# Side-chain changes in a minibinder for an AAA family ATPase

The target is an AAA family ATPase from Enterococcaceae.

Target sequence: MIYSAKKIFVCGIHGVGKTSFIKNSDSLQAYTKYTCSELIKNYSGQEFKFKKIDNLSNNQDILLDAVNYYVNEEMVLLDGHVVLFNKEKKIEIIDISIFKCLSIEYIIFLQADPKIIFERLVKRDGGTWLTLDLIEEAQNIEREKVIEYSKSLKINCDIYTWDQLESVFNRKVFSFNL

Starting binder sequence: MTDEEKLDAKMDHIAWITMNDPELGFELAVDMAREYISDPEAQYNAALSIGERAFGAEENPELAEAFAQRVYDALRQ

This is the structural model for those sequences.
């Protein structure tokens, strides 16, 4: 019998510290982690199609196929985004139907002060094309959407503020039940 | 599509990824350059084109140059 893997969706703007958060959560360490962008890359690389792969909807279809092809565990972490920027540098939102298709059972959203996110991006990458205003807007929209989607899908959504040093995060406090 | 058009489409896709995930974009740019481009100067110029598409050639030329240099350095070892 083949089952669609249940997913714990971890999201937050680039630079918010998702990697550090996951490393500091013992309960999350038990799950295989897949990154949406890497799934798309690997699946597209196996059979490169010469269709334009330059908009959000094409990548979402590829993501669904890639998950079906690669992900076979009962439960996994899926590292991704609800908000992306298109080629015109405008915010685009991943549709709720993708969350249904992916069997998302739990959402973890990470947020931080936009100034801290900006500083982390500059330190890690040597700079960023994102402005403070864009970081703030994208994070606010993503937060609103994860709340909206979790209510509509009747799944849990935990929101963590990752502004502080890891010492503030308490492993015992982070607990999810599926 | 010609080989040049296929490569350009791949660079365009990598640029969109880089815009949203610079670390993954960097990895993909290195992989593309290793697979399709042997000349070091051409590798740098391809990476620069990706960075310019992702960050804005006029708005953020220094980010595009930094991206290109990072890819070039990775290709050297």
């Amino acid at each position: 019998m083949i089952y669609s893997a249940k997913k714990i969706f971890v999201c937050g703007i680039h630079g918010v510290g998702k990697t550090s958060f996951i490393k500091n959560s013992d309960s999350l360490q038990a799950y295989t982690k897949y990154t949406c962008s890497e799934l798309i890359k690997n699946y597209s690389g196996q059979e490169f199609k010469f269709k334009k792969i330059d908009n959000l909807s094409n990548n979402q279809d590829i993501l669904l196929d890639a998950v079906n092809y690669y992900v076979n565990e009962e439960m996994v972490l899926l590292d991704g985004h609800v908000v992306l920027f298109n080629k015109e540098k405008k915010i685009e939102i991943i549709d709720i139907s993708i969350f249904k298709c992916l069997s998302i059972e739990y959402i973890i959203f990470l947020q931080a002060d936009p100034k801290i996110i900006f500083e982390r991006l500059v330190k890690r990458d040597g700079g960023t094309w994102l402005t403070l205003d864009l970081i703030e807007e994208a994070q606010n929209i993503e937060r609103e959407k994860v709340i909206e989607y979790s209510k509509s899908l009747k799944i849990n959504c935990d929101i963590y503020t990752w502004d502080q040093l890891e010492s503030v995060f308490n492993r015992k406090v982070f607990s999810f039940n599926l | 599509m010609t080989d040049e058009e296929k490569l350009d489409a791949k660079m365009d896709h990598i640029a969109w990824i880089t815009m949203n995930d610079p670390e993954l974009g960097f990895e993909l740019a290195v992989d593309m350059a290793r697979e399709y481009i042997s000349d070091p100067e051409a590798q740098y110029n391809a990476a620069l084109s990706i960075g310019e598409r992702a960050f804005g050639a006029e708005e953020n030329p220094e980010l595009a140059e930094a991206f290109a240099q990072r890819v070039y350095d990775a290709l050297r070892q």

All structures here are computed models of the complex, and the binding outcomes are predicted from them rather than measured.

## 1. Candidate D31Q

Introducing D31Q into helix 2 leaves the binder's predicted affinity about the same. Asp31 only grazes the target's Lys41, and glutamine finds no lasting partner, so the negative charge appears to contribute little. The starting design remains the parent, the best design so far and the basis for the next candidate.

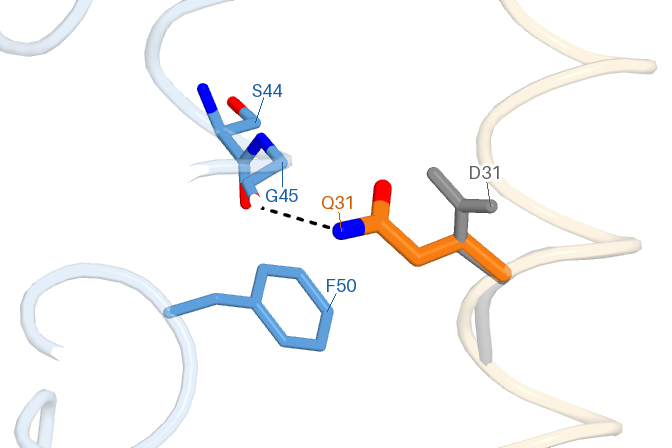
D31Q, with the old binder laid onto the new pose, shows the old side chain in gray, the new in orange, and target Ser44, Gly45 and Phe50 in blue. The close-ups each come from a single predicted structure, whose polar contacts are dashed; only those that persist from model to model count as bonds in the text.

## 2. Candidate D31N

The change D31N seems not to matter for predicted binding. Asparagine keeps the size of aspartate without its charge and makes no consistent contact with the target. Since both neutral amides are tolerated, position 31 probably lies outside the working interface. The parent is unchanged.

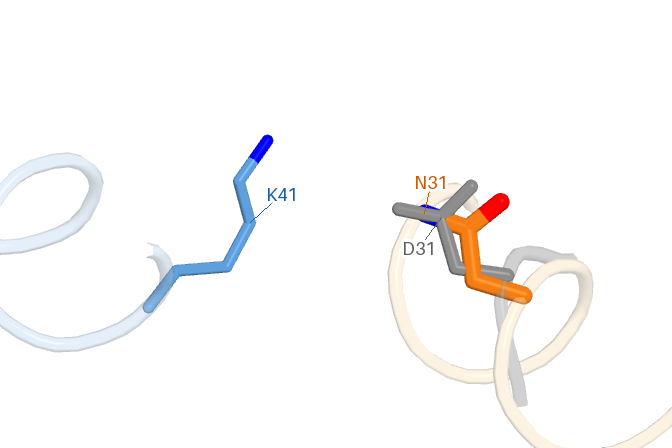
D31N is shown with target Lys41.

## 3. Candidate L63I

Carrying L63I in helix 4, the binder is predicted to bind far worse than the parent. Leu63 rests against the target's loop residues Gly127 and Thr128. The variant cannot be placed reliably on the target, so its contacts are unknown. Isoleucine branches closer to the backbone and may fit this site poorly. Leucine stays.

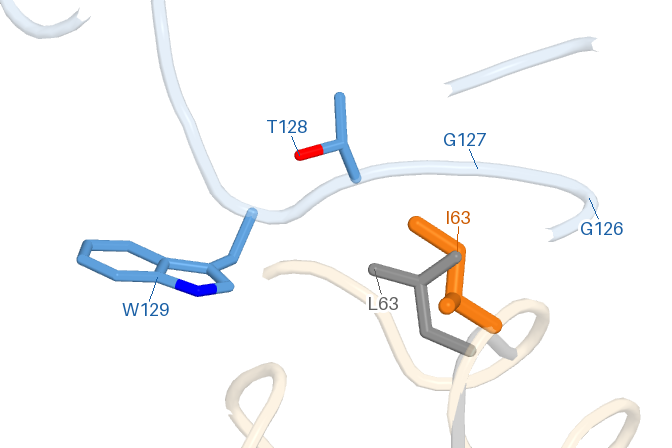
L63I is shown with target Gly126, Gly127, Thr128 and Trp129.

## 4. Candidate K10Y

Judged against the parent, K10Y in helix 1 improves predicted binding. Lys10 lies against the target's Phe48, while tyrosine reaches both Phe48 and Ile53. An aromatic ring plausibly suits these nonpolar side chains better than a flexible, charged lysine.

Nearby, binder Lys6, Leu7 and His13 gain contacts with target Ile53, Phe48 and Ser44, respectively, although binder Asn20 loses its packing against target Phe85. This candidate becomes the parent.

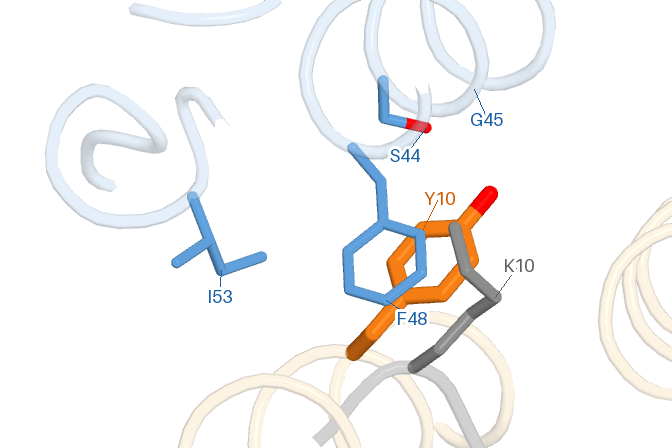
K10Y is shown with target Ser44, Gly45, Phe48 and Ile53.

## 5. Candidate H13L

Binding after H13L is predicted to be weaker. His13, in helix 1, touches the target's Ser44 and forms a hydrogen bond to it. Leucine cannot make that bond and meets target Leu56 instead, while binder Leu24 loses contact with target Lys41. The new nonpolar contact apparently does not repay these losses, and histidine is kept.

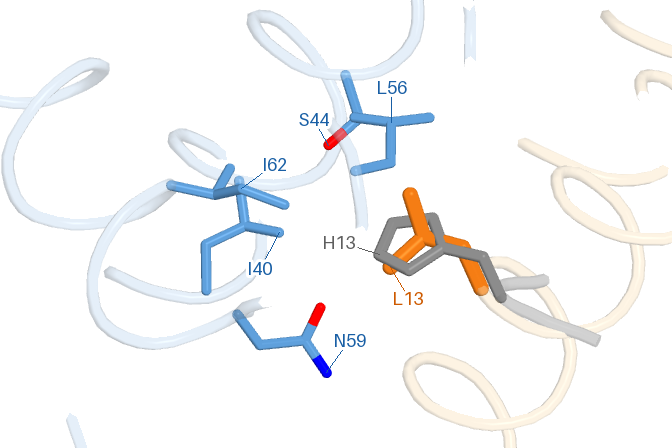
H13L is shown with target Ile40, Ser44, Leu56, Asn59 and Ile62.

## 6. Candidate W16N

For W16N, the prediction is that binding goes down. From helix 1, Trp16 spreads over the target's Ile40, Asn59, Leu84 and Asn86 and hydrogen-bonds to the backbone of its Phe85. The much smaller asparagine offers only a hydrogen bond to Asn59, probably leaving much of this surface uncovered. The change is dropped.

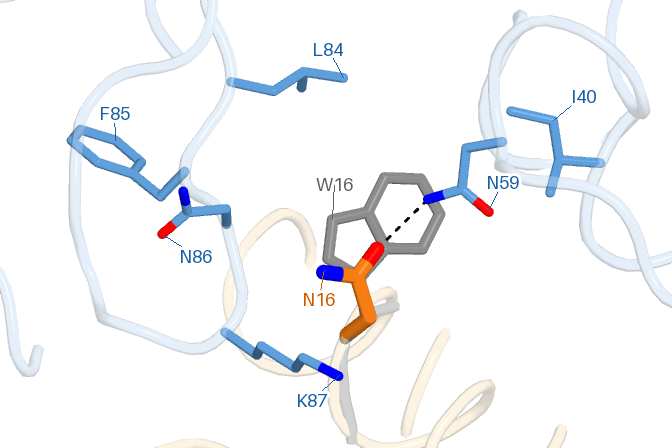
W16N is shown with target Ile40, Asn59, Leu84, Phe85, Asn86 and Lys87.

## 7. Candidate W16H

Introducing W16H lowers the binder's predicted affinity. Histidine preserves the hydrogen bond to the target's Phe85 backbone and touches Asn86 and Lys87, but gives up the packing against Ile40, Asn59 and Leu84. This suggests that tryptophan's broad ring matters beyond the bond it donates. Trp16 stays.

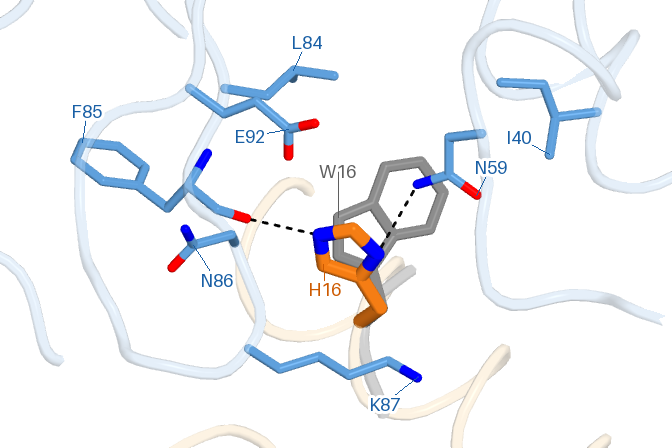
W16H is shown with target Ile40, Asn59, Leu84, Phe85, Asn86 and Lys87.

## 8. Candidate E27P

In the model, E27P seems to make little difference to binding. Glu27, in helix 2, forms a salt bridge with the target's Lys41, which proline merely brushes. A new salt bridge between binder Asp21 and target Arg124 may compensate, but the contacts do not explain why the helix tolerates proline, which usually disrupts one. The parent is retained.

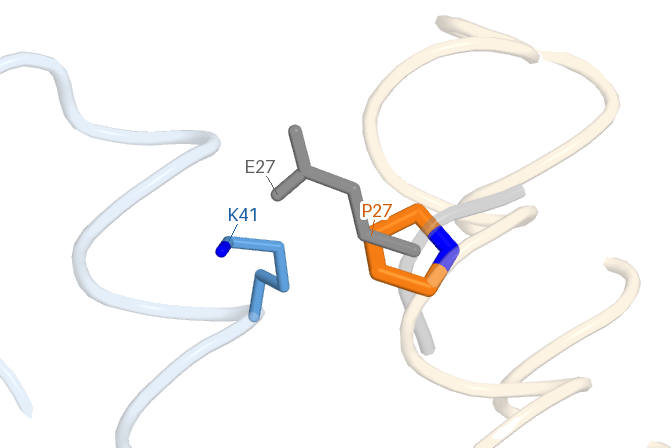
E27P is shown with target Lys41.

## 9. Candidate A54L

With A54L in helix 3, the binder is expected to bind far worse than the parent. Ala54 sits just within reach of the target's Lys89 and Trp129. The leucine variant yields no trustworthy arrangement of the complex, so crowding by the larger side chain is only a possible cause. Alanine is kept.

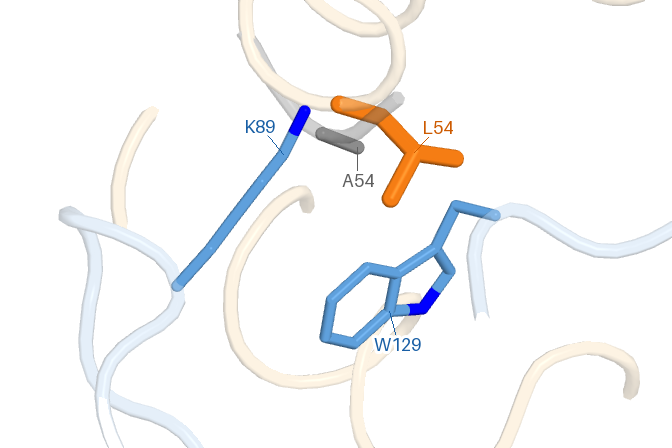
A54L is shown with target Lys89 and Trp129.

## 10. Candidate A9K

Relative to the parent, A9K confers essentially no change in predicted binding. Ala9, in helix 1, scarcely meets the target's Ile53, whereas lysine lies against it and hydrogen-bonds to its backbone. The cost of ordering a long, flexible side chain may cancel the benefit. The change is not carried forward.

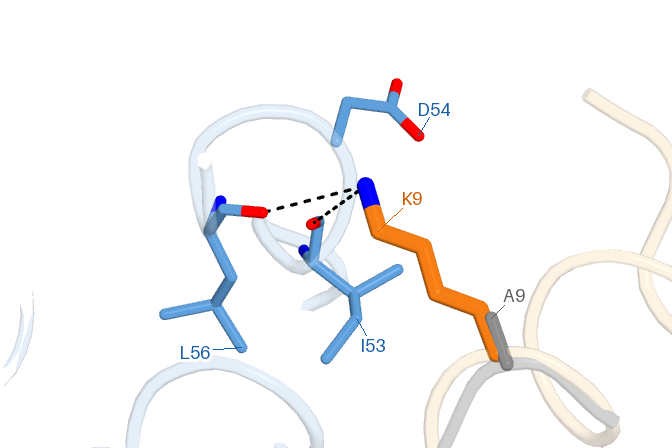
A9K is shown with target Ile53, Asp54 and Leu56.

## 11. Candidate K6R

After K6R, computed binding is stronger. Lys6, in helix 1, contacts only the target's Ile53. Arginine keeps that contact, adds packing against target Phe48 and Lys51, and hydrogen-bonds to the Phe48 backbone. Its longer reach and flat guanidinium group probably allow it to pack and bond at once. Target Ile53 also gains contact with binder Met1 and loses it with Tyr10. K6R joins K10Y in the parent.

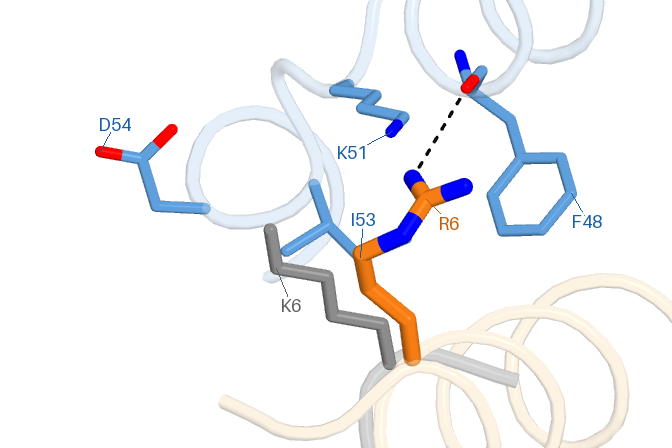
K6R is shown with target Phe48, Lys51, Ile53 and Asp54.

## 12. Candidate M1W

The prediction for M1W is a fall in binding. Met1, at the binder's amino terminus, leans on the target's Ile53, whereas tryptophan lies against the charged Asp54, probably a poorer partner for a large nonpolar ring. Binder Arg6 and Tyr10 also lose contact with target Ile53 and Leu56, respectively. Methionine stays.

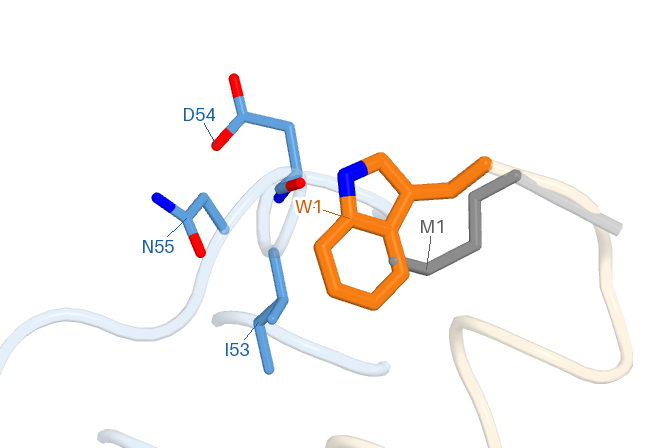
M1W is shown with target Ile53, Asp54 and Asn55.

## 13. Candidate N60I

Introducing N60I into a binder loop reduces predicted affinity. Asn60 makes only glancing contact with the target's Trp129, and isoleucine does little more at Thr128 and Trp129. These local contacts do not explain the result. The effect may be indirect, since binder Leu7, Trp16 and Asp21 lose interactions with target Phe48, Asn86 and Ser37, respectively. The parent stands.

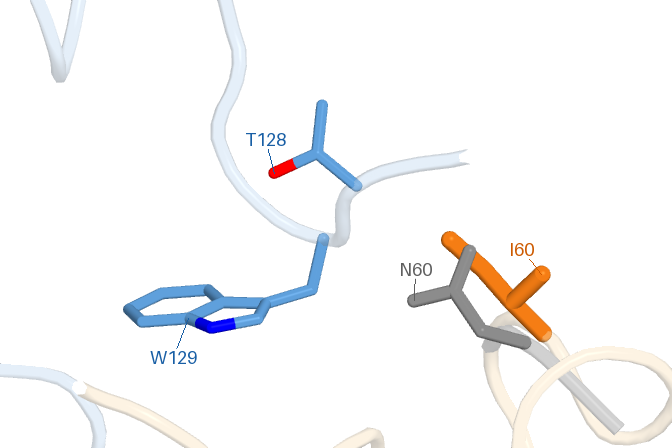
N60I is shown with target Thr128 and Trp129.

## 14. Candidate W16H in the Arg6 parent

Made in the current parent, W16H again seems to hurt predicted binding. Histidine now hydrogen-bonds to the target's Asn59 as well as the Phe85 backbone, and it touches Asn86. Like the earlier replacements for Trp16, it misses target Ile40 and Leu84, which suggests that polar bonds do not make up for this nonpolar packing. Tryptophan is retained.

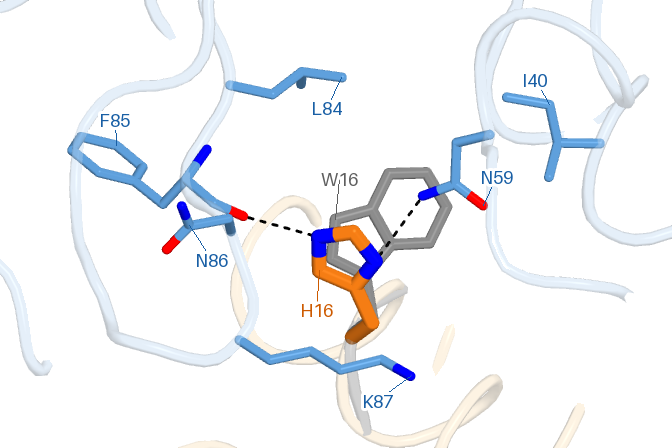
W16H is shown with target Ile40, Asn59, Leu84, Phe85, Asn86 and Lys87.

## 15. Candidate L28A

Carrying L28A in helix 2, the binder is predicted to bind better than the parent. Both leucine and alanine contact the target's Lys41. Binder Ile17 now reaches Lys41 too, and Tyr10 meets target Gly45, although binder Met1 and Asp21 lose their hold on target Ile53 and Ser37. The smaller side chain may let helix 1 settle more snugly. L28A is carried forward.

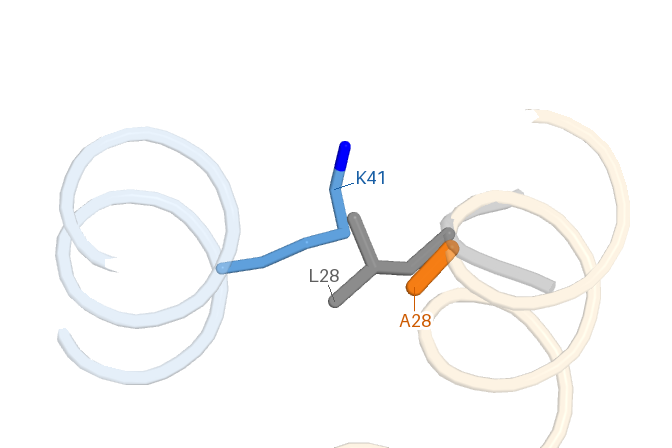
L28A is shown with target Lys41.

## 16. Candidate L24V

Compared with the parent, L24V confers improved binding in the model. Valine touches the same target residues from helix 2 as leucine does: Ser37, Glu38 and Lys41. Elsewhere, binder Ile17 gains target Ile40 and Asp21 regains its hydrogen bond to Ser37, while binder Asp21 and Pro22 part from target His14 and Asp125. A shorter side chain plausibly lets its neighbors approach this target helix. The change is kept.

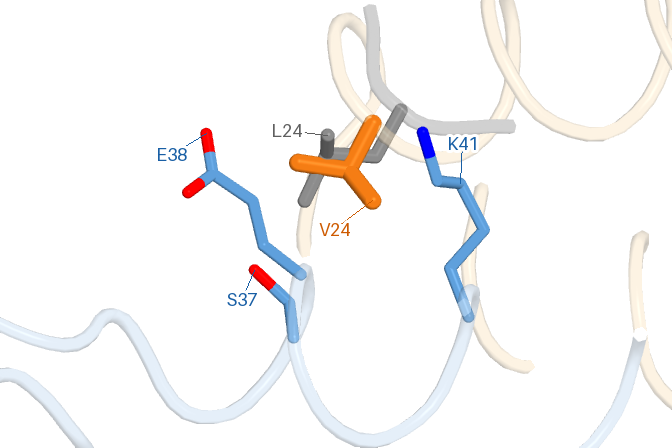
L24V is shown with target Ser37, Glu38 and Lys41.

## The resulting design

The best design combines K6R, K10Y, L24V and L28A. Its interface is modeled with confidence, and it is predicted to bind far better than the starting binder.

Final binder sequence: MTDEERLDAYMDHIAWITMNDPEVGFEAAVDMAREYISDPEAQYNAALSIGERAFGAEENPELAEAFAQRVYDALRQ

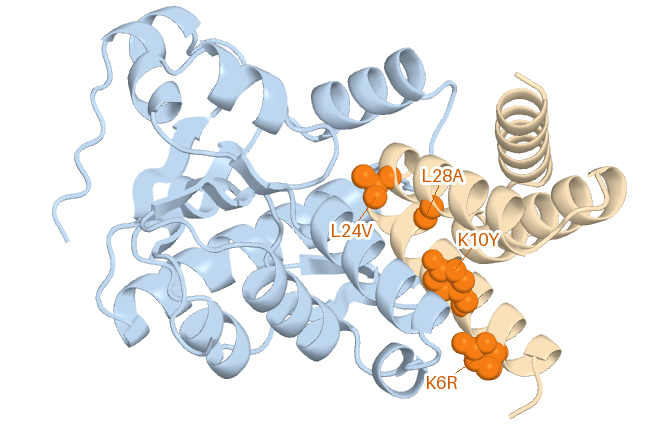
The whole final complex shows the target in pale blue, the binder in pale orange, and the side chains that differ from the start as orange spheres.

## What this target wants from a binder

Along helix 1, the predictions favor large side chains that combine packing with polar bonds. Arginine at position 6 and tyrosine at 10 join Leu7 around the target's Phe48. Position 13 favors histidine, which bonds to target Ser44, and position 16 favors tryptophan, which covers target Ile40 and Leu84 while bonding to the Phe85 backbone. Binder Asp12 pairs with target Lys87, Met19 and Asn20 engage the target strand around Phe85, and binder Phe55 meets target Trp129, though no candidate tests these positions.

Where helix 2 faces the target's Ser37, Glu38 and Lys41, the predictions favor compact nonpolar residues, with valine at 24 and alanine at 28. Near the target loop bearing Trp129, they favor keeping binder Ala54, Asn60 and Leu63.

The changes most strongly disfavored are leucine at 54 and isoleucine at 63. The models also argue against smaller polar residues at 16, leucine at 13, isoleucine at 60 and tryptophan at 1. Positions 9, 27 and 31 tolerate the changes tried, with no predicted gain in binding.